# A helical minibinder against GrpE

A lone phenylalanine is the only aromatic residue in the binding site considered here, on Protein GrpE from Propionibacteriales. It lies at one end of a helical surface made largely of aliphatic side chains, with a few polar and charged groups around its border. The binder was a miniprotein of 86 residues. All structures and effects described below are computational predictions, and none has been tested in the laboratory.

Target sequence: MTAPDDRPQDDSVETPAGEHSAAPRPGGPAGQGRPAGSFGDVAGETGEDTEVEAGDASTGPEADGEPFDPAAQAASDELAVARAEAAERLLDLQRLQAEFLNYKRRVERDRELVQQNATFTVLTGLLPVLDDIDRAREHGEVEGGFKAVADALDRTVAQLGLTKYAATGDAFDPTLHEALMHGLSPEVTTTTVDVVAQAGYRIGERVVRAAKVTVLDPEG

Starting binder sequence: SSSSSSSSSEEEEERKKFAIRFIDRLAEIKKLIKKPLPEVDDEEQRKKFRELLRTLDELMDEIVKDNPRFKKFIKIAEKIIKEVDD

A model of the two together, with the target as the first chain:
Amino acid sequence: MTAPDDRPQDDSVETPAGEHSAAPRPGGPAGQGRPAGSFGDVAGETGEDTEVEAGDASTGPEADGEPFDPAAQAASDELAVARAEAAERLLDLQRLQAEFLNYKRRVERDRELVQQNATFTVLTGLLPVLDDIDRAREHGEVEGGFKAVADALDRTVAQLGLTKYAATGDAFDPTLHEALMHGLSPEVTTTTVDVVAQAGYRIGERVVRAAKVTVLDPEG
Amino acid sequence: SSSSSSSSSEEEEERKKFAIRFIDRLAEIKKLIKKPLPEVDDEEQRKKFRELLRTLDELMDEIVKDNPRFKKFIKIAEKIIKEVDD
């Protein structure tokens, strides 16, 4: 539970989310940016901008005839302190934004996982029903109204992502098939599915149940 | 040949047990669908679950309707229960 969950998110939370340098998209890649969305304007983008600083700091010389003014210096010092505090508050807000976006992303992933697990549980519970219907079809006992509803069930579970697999002639794959018996055949070049005793099912790439098959091995 | 009649009786009893278990399994699956349904936020997913519930109900109805042995068993049980209540 703990270890796998900690890794899939890429831990991009640690990427310099606090720096706000990338306008990240919160929905996809992990953890970048808790933009702004809600907080972007706070910083005071310093819409006041920096021009004031540039004017004063660069010229060192009082060549313009302005004497050293203790009151102007004190005001400049107070401005510098205020700007440092504002910068610190901006970093705090950026950190909070990153934390909120990480929390929001985690909540969204947890919600999606709950939906996927519910679908998996429901479809897994349906497999014996689908097997019984398949057996009835093999005996020619699926007709009329029952056939129409059985076909609708097949379509409904397919819309939920259930894929039935394994057919005669498929290449044997131990991740998808369970071999019950091995025969020999000169007609195959690799181990090949011969008889499907029980269909396999998967949801997307997730195997719900391996198919139970007999296989033919190359004769030599 | 004719001995198939006793074999048929055992086979019919087995089919009744199967039909009852099949109905019970469908009812269990309906619970599995209904339990998470209020928590599913995706309306498209919720619609698909409701469609699955409707399909399972129709399947149960067709099993009862198209299986005269099951209908006969139900009738007998209902008659016995009614006599006990009297």

In the starting model, the binder's first helix ran along target residues from Ala118 to Ile133. Its second helix covered Phe146, the lone aromatic, and continued over the target's Val149, Leu153 and Leu160. The loop between these binder helices reached the target's Arg111. Each variant was compared with the parent sequence, meaning the best design up to that point. Edits always refer to binder positions.

## The edges of the interface

Binding-wise, the R25K/E51N/E58Q variant was predicted to be improved. In the first helix, Lys25 kept the arginine's packing against the target's Pro128 and Val129 and added a salt bridge to Asp132, although it also came near the like charge of Arg135. In the second helix, Asn51 only grazed the target's Thr156, and Gln58 rested on Val149 as the glutamate had. The salt bridge is a plausible source of the gain, but the edits were not tried separately. All three were carried forward.

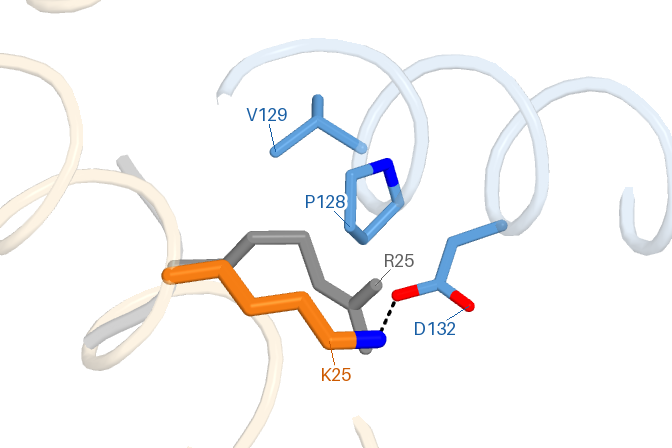
R25K beside the target's Pro128, Val129 and Asp132, with the old side chain in gray, the new one in orange and target residues in blue. The close-ups each come from a single predicted structure, whose polar contacts are dashed; the text follows the consensus of the predictions, so the two can differ.

In the E62Y variant, the modelled bond with the target was weaker than in the parent sequence. Glu62, in the second helix, had lain against the target's Gly145 and Phe146. An aromatic ring might seem a natural partner for that phenylalanine, but the variant gave no reliable pose, so the contacts cannot explain the loss. Glu62 was retained.

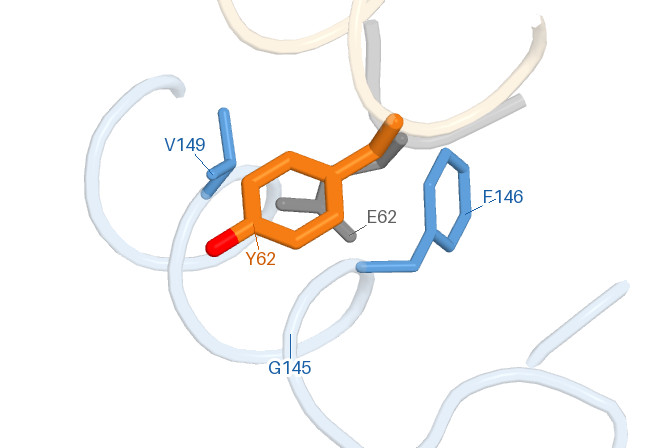
E62Y near the target's Gly145, Phe146 and Val149.

## The first helix at the target's Val129

With L26K, the binder likely ranked far below the parent sequence. Leu26 had packed against the target's Val129, and with lysine in its place the complex could not be modelled with confidence. A charged group gives up favorable interactions with water when it enters a nonpolar contact, and valine offers nothing in return. The edit was discarded.

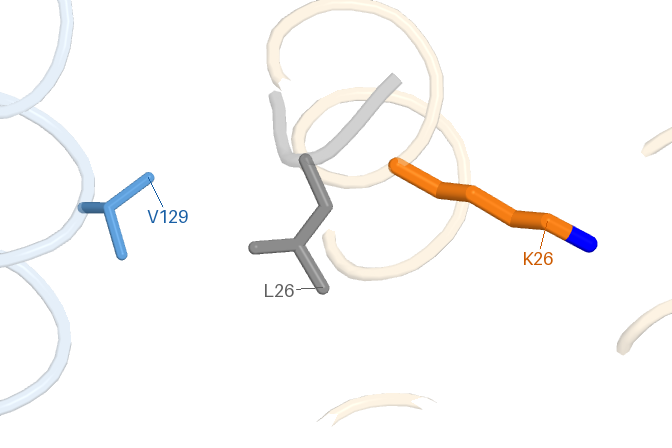
L26K beside the target's Val129.

In this model, L26E appeared to leave the binder much worse at binding the target. The leucine's contact with the target's Val129 again gave way to an uncertain pose. Since opposite charges fared alike, the likely problem was the loss of a hydrophobic side chain, whatever the sign of its replacement. Leu26 stayed.

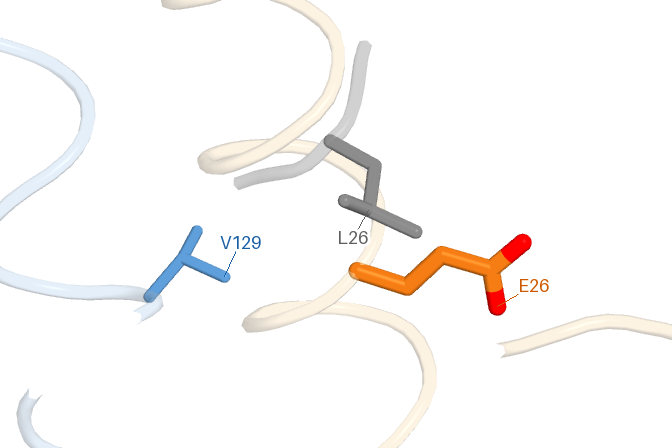
L26E beside the target's Val129.

## The face of the second helix

L59K/E62D likely disfavored complex formation. Leu59 had packed on the target's Phe146 and Val149, with Glu62 nearby on Gly145 and Phe146. The variant docked differently: Lys59 lay against the target's Leu90 and Leu93 and hydrogen-bonded to Gln97, while Asp62 had no consistent partner. These new contacts probably reflect displacement from a hydrophobic patch poorly suited to lysine, though the shorter acid may have contributed. Neither edit was kept.

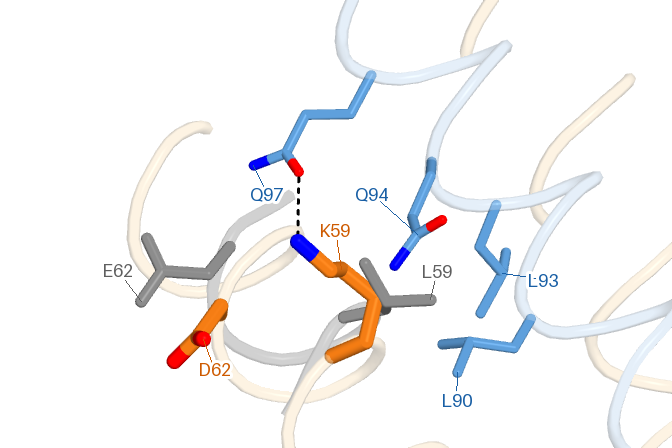
L59K/E62D with the target's Leu90, Leu93, Gln94 and Gln97.

For the D42H/F49N variant, predicted binding was severely impaired. Asp42, in the loop, had only brushed the target's Gln115, whereas Phe49 had covered Ala118, Thr119 and Leu160. No dependable pose emerged. Exchanging a broad nonpolar ring for a small amide seems the likelier cause, although the loop edit cannot be excluded. The parent sequence stood.

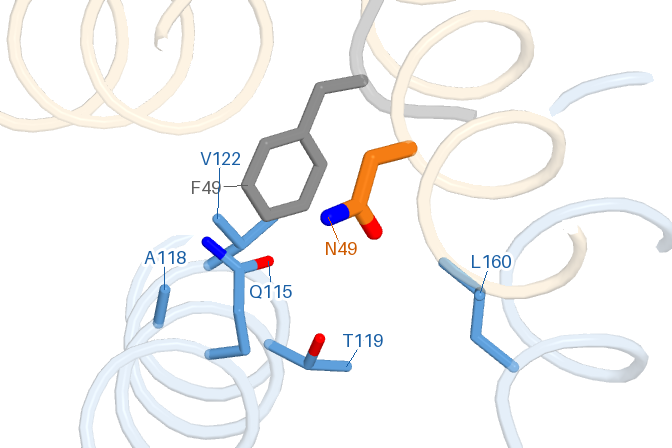
F49N among the target's Gln115, Ala118, Thr119, Val122 and Leu160.

In the L56F/E83D variant, the computed association was far weaker than in the parent sequence. Leu56 had made only light contact with the target's Leu126 and Leu153, and Glu83, in the third helix, had no regular contact with the target. The variant could not be placed confidently. A light contact does not necessarily mean spare room, and the rigid ring may have crowded the interface or the binder's own core. Both edits were dropped.

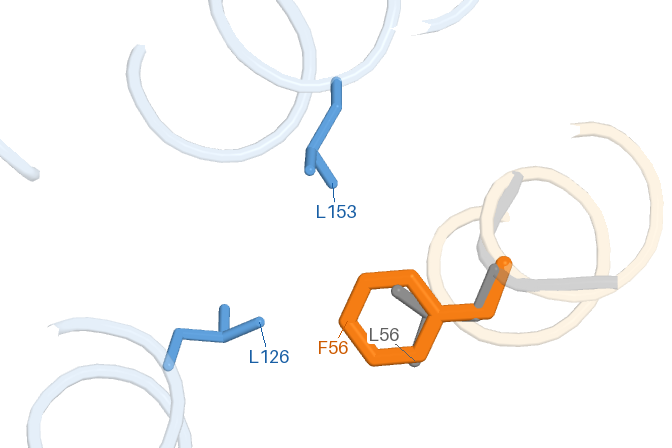
L56F near the target's Leu126 and Leu153.

With L56Y alone, the binder was expected to rank well below the parent sequence, again without a convincing pose. An aromatic residue at this position, facing the target's Leu126 and Leu153, was thus sufficient for a large loss. Because phenylalanine had fared similarly, ring size and shape offer a better explanation than the tyrosine hydroxyl. Leu56 was retained.

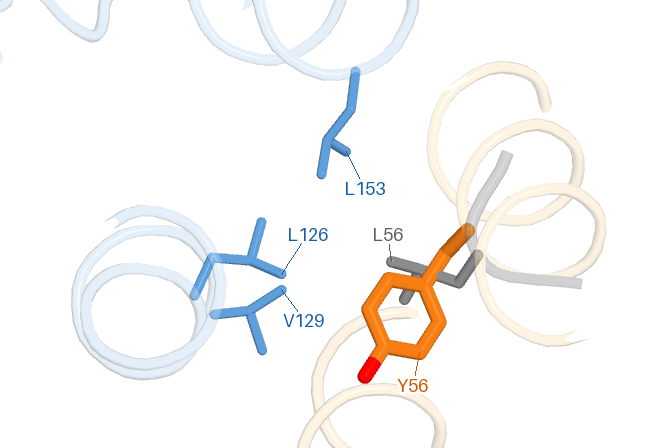
L56Y near the target's Leu126, Val129 and Leu153.

In the model, D41M/F49Y/L59F left the binder far less able to bind, with no settled pose. Methionine could not preserve the salt bridge from the binder's Asp41 to the target's Arg111. Tyrosine added a hydroxyl where Phe49 had met the target's Ala118, Thr119 and Leu160, and phenylalanine added bulk where Leu59 had met Phe146 and Val149. Any of these could have been responsible, and none was kept.

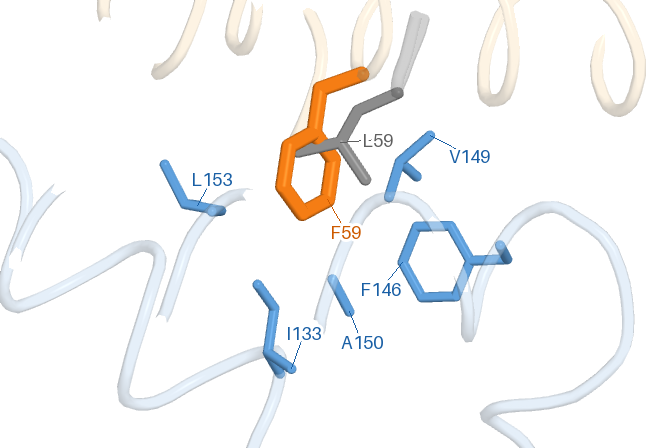
L59F among the target's Ile133, Phe146, Val149, Ala150 and Leu153.

R46W/F49Y likely disfavored complex formation to a large degree, and the pose was again unresolved. The binder's Arg46 had no lasting target contact, so suspicion falls on Tyr49, whose hydroxyl may have lacked both space and a hydrogen-bond partner near the target's Ala118 and Leu160. F49Y was never tried alone, however, and the tryptophan could have done harm itself. The pair was set aside.

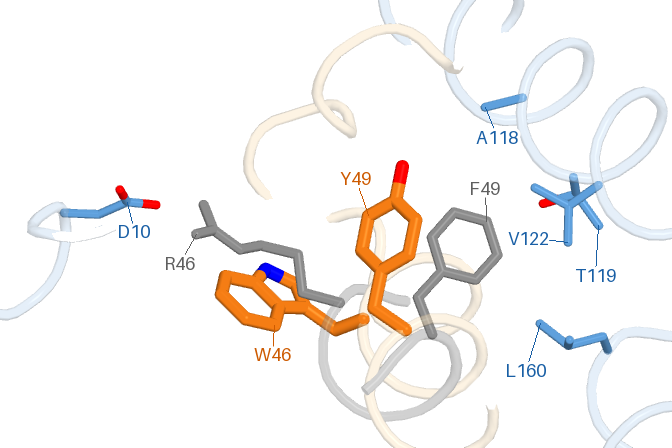
R46W/F49Y with the target's Asp10, Ala118, Thr119, Val122 and Leu160.

## Contacts across both helices

Predicted binding of the F22Y/K48N/L59M variant was essentially unchanged. Phe22 had packed on the target's Val129, Asp132, Ile133 and Phe146; Tyr22 instead hydrogen-bonded to Asp132. Asn48 preserved the lysine's hydrogen bond to the backbone of the target's Gln159, and Met59 kept Val149 but lost Phe146.

Elsewhere, the binder's Phe70 reached the target's Phe146 and its Arg69 formed a salt bridge with Glu143, while its Lys25, Gln58 and Glu62 lost some packing. Gains and losses apparently balanced, and the parent sequence was kept.

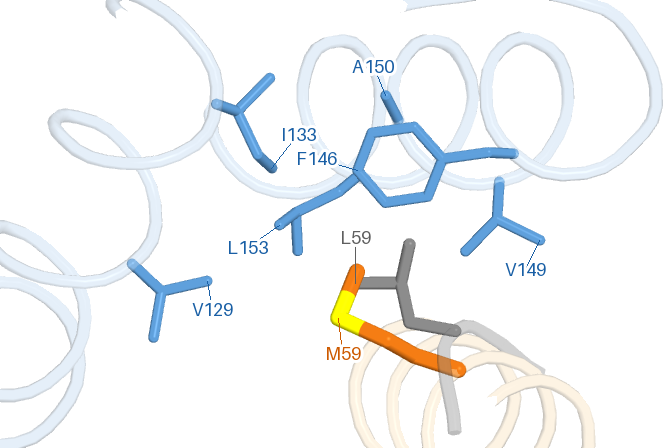
L59M among the target's Val129, Ile133, Phe146, Val149 and Leu153.

## Around the connecting loop and along the second helix

In the P36N variant, the predicted bond with the target was much stronger than in the parent sequence. Pro36, at the end of the first helix, had touched the target's Ala118; Asn36 reached Val122 as well. The binder's Glu39 now packed on the target's Val114, Asp42 gained a backbone hydrogen bond with Gln115, and Phe49 met Val122, although Lys25 lost Val129.

Proline restricts the backbone and lacks an amide hydrogen, so its removal may have let the helix end and loop settle against the target. The edit was carried forward.

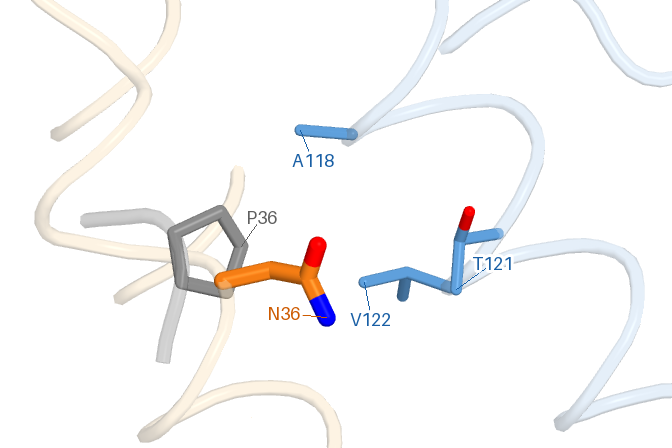
P36N beside the target's Ala118, Thr121 and Val122.

With Q45L/T55L, the binder likely ranked above the parent sequence. Leu45 packed on the target's Gln115 as the glutamine had, while Leu55 added Val149 to the threonine's contacts with Ala152 and Leu153. The binder's Leu52 also gained the target's Leu160, though Lys48 lost its hydrogen bond to Gln159 and Leu56 lost contact with Leu153. Leucine suits both a helix and a nonpolar surface better than threonine does, which may explain the gain, but neither edit was isolated. Both entered the parent sequence.

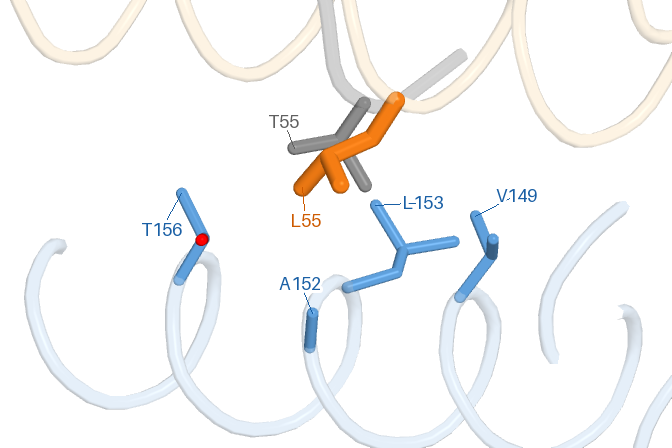
T55L beside the target's Val149, Ala152, Leu153 and Thr156.

In this model, R15E/L26D/L59Q appeared to make the binder far worse at binding, and no trustworthy pose was found. The binder's Arg15 had no stable target contact, but Leu26 had covered the target's Val129, and Leu59 its Phe146 and Val149. Polar replacements for both leucines probably undermined the hydrophobic interface, in keeping with the earlier charged variants. None was adopted.

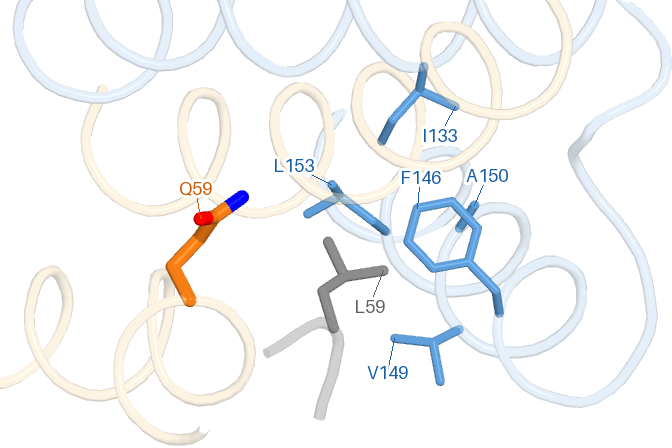
L59Q among the target's Ile133, Phe146, Val149, Ala150 and Leu153.

K48M likely left complex formation about as it was. Lys48 had packed on the target's Leu160, and Met48 touched Gln159 as well. Together with the earlier asparagine variant, this suggests a tolerant edge position where the positive charge matters little. Lys48 remained.

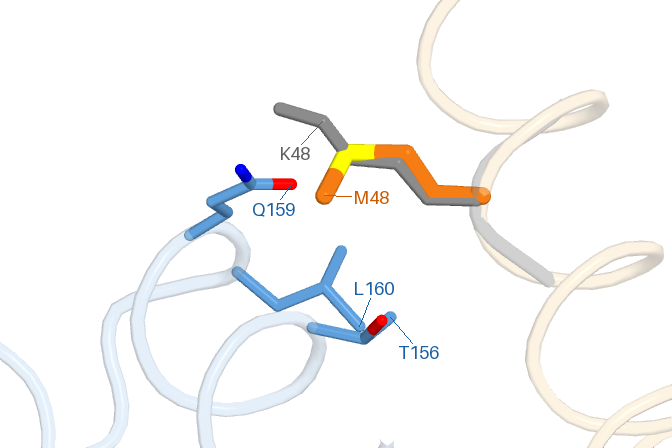
K48M near the target's Thr156, Gln159 and Leu160.

Binding-wise, the V40L/L52Y/E62F variant was predicted to be greatly impaired, and its placement was uncertain. Val40 had rested on the target's Gln115, Leu52 between Leu126, Thr156 and Leu160, and Glu62 on Gly145 and Phe146. Every replacement was larger. Crowding at position 52 is plausible, but a ring at 62 had already been unfavorable, so the loss cannot be assigned to one edit. All were discarded.

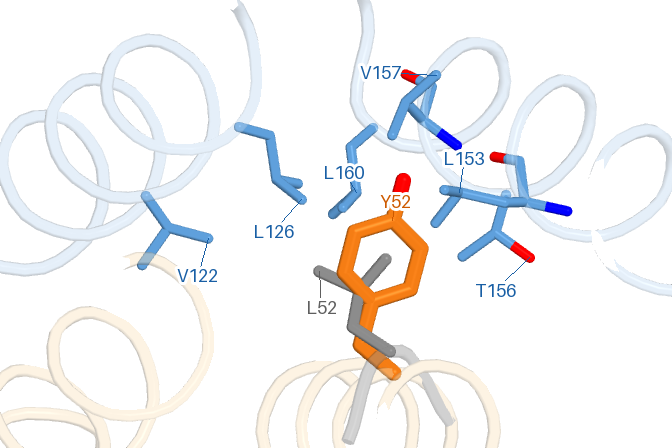
L52Y among the target's Val122, Leu126, Leu153, Thr156 and Leu160.

## The interface as a whole

The best design combined R25K, P36N, Q45L, E51N, T55L and E58Q. It had a confidently modelled interface and was predicted to bind far better than the starting design.

Final binder sequence: SSSSSSSSSEEEEERKKFAIRFIDKLAEIKKLIKKNLPEVDDEELRKKFRNLLRLLDQLMDEIVKDNPRFKKFIKIAEKIIKEVDD

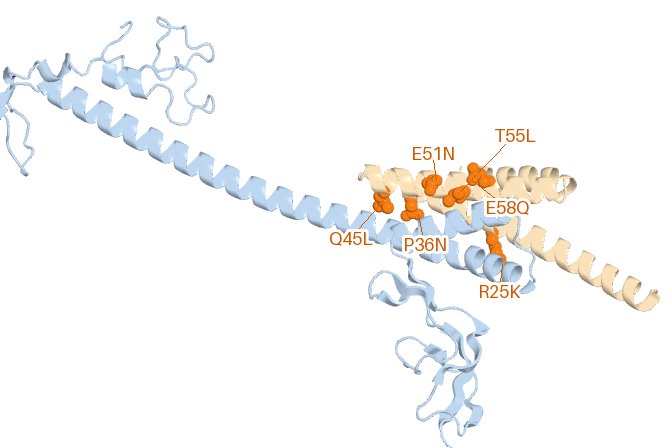
The final complex, with the target in pale blue, the binder in pale orange and side chains that differ from the start as orange spheres.

For this target, the predictions favor two helices presenting closely fitted nonpolar faces. On the binder's first helix, Phe22, Leu26, Ile29 and Ile33 covered the target from Ile133 to Val122. On the second, Phe49 met the target's Ala118, Thr119 and Val122, while leucines at 52, 55 and 59, with Ile63, covered the surface from Leu160 to Phe146.

At the margins, the favored design placed Lys25 against the target's Asp132, Asp41 against Arg111, Leu45 against Gln115 and Asn51 against Thr156. Binder position 48 tolerated varied side chains. Asparagine in place of proline at 36 was the clearest single-edit gain.

The predictions argue against charge at binder position 26 and aromatic rings at 56 or 62. Less directly, because those edits came in combinations, they discourage polar or bulkier residues at 59, tyrosine at 52, and asparagine or tyrosine at 49. Fit appeared to matter more than size, as leucine served well at several positions where variants bearing larger rings did not.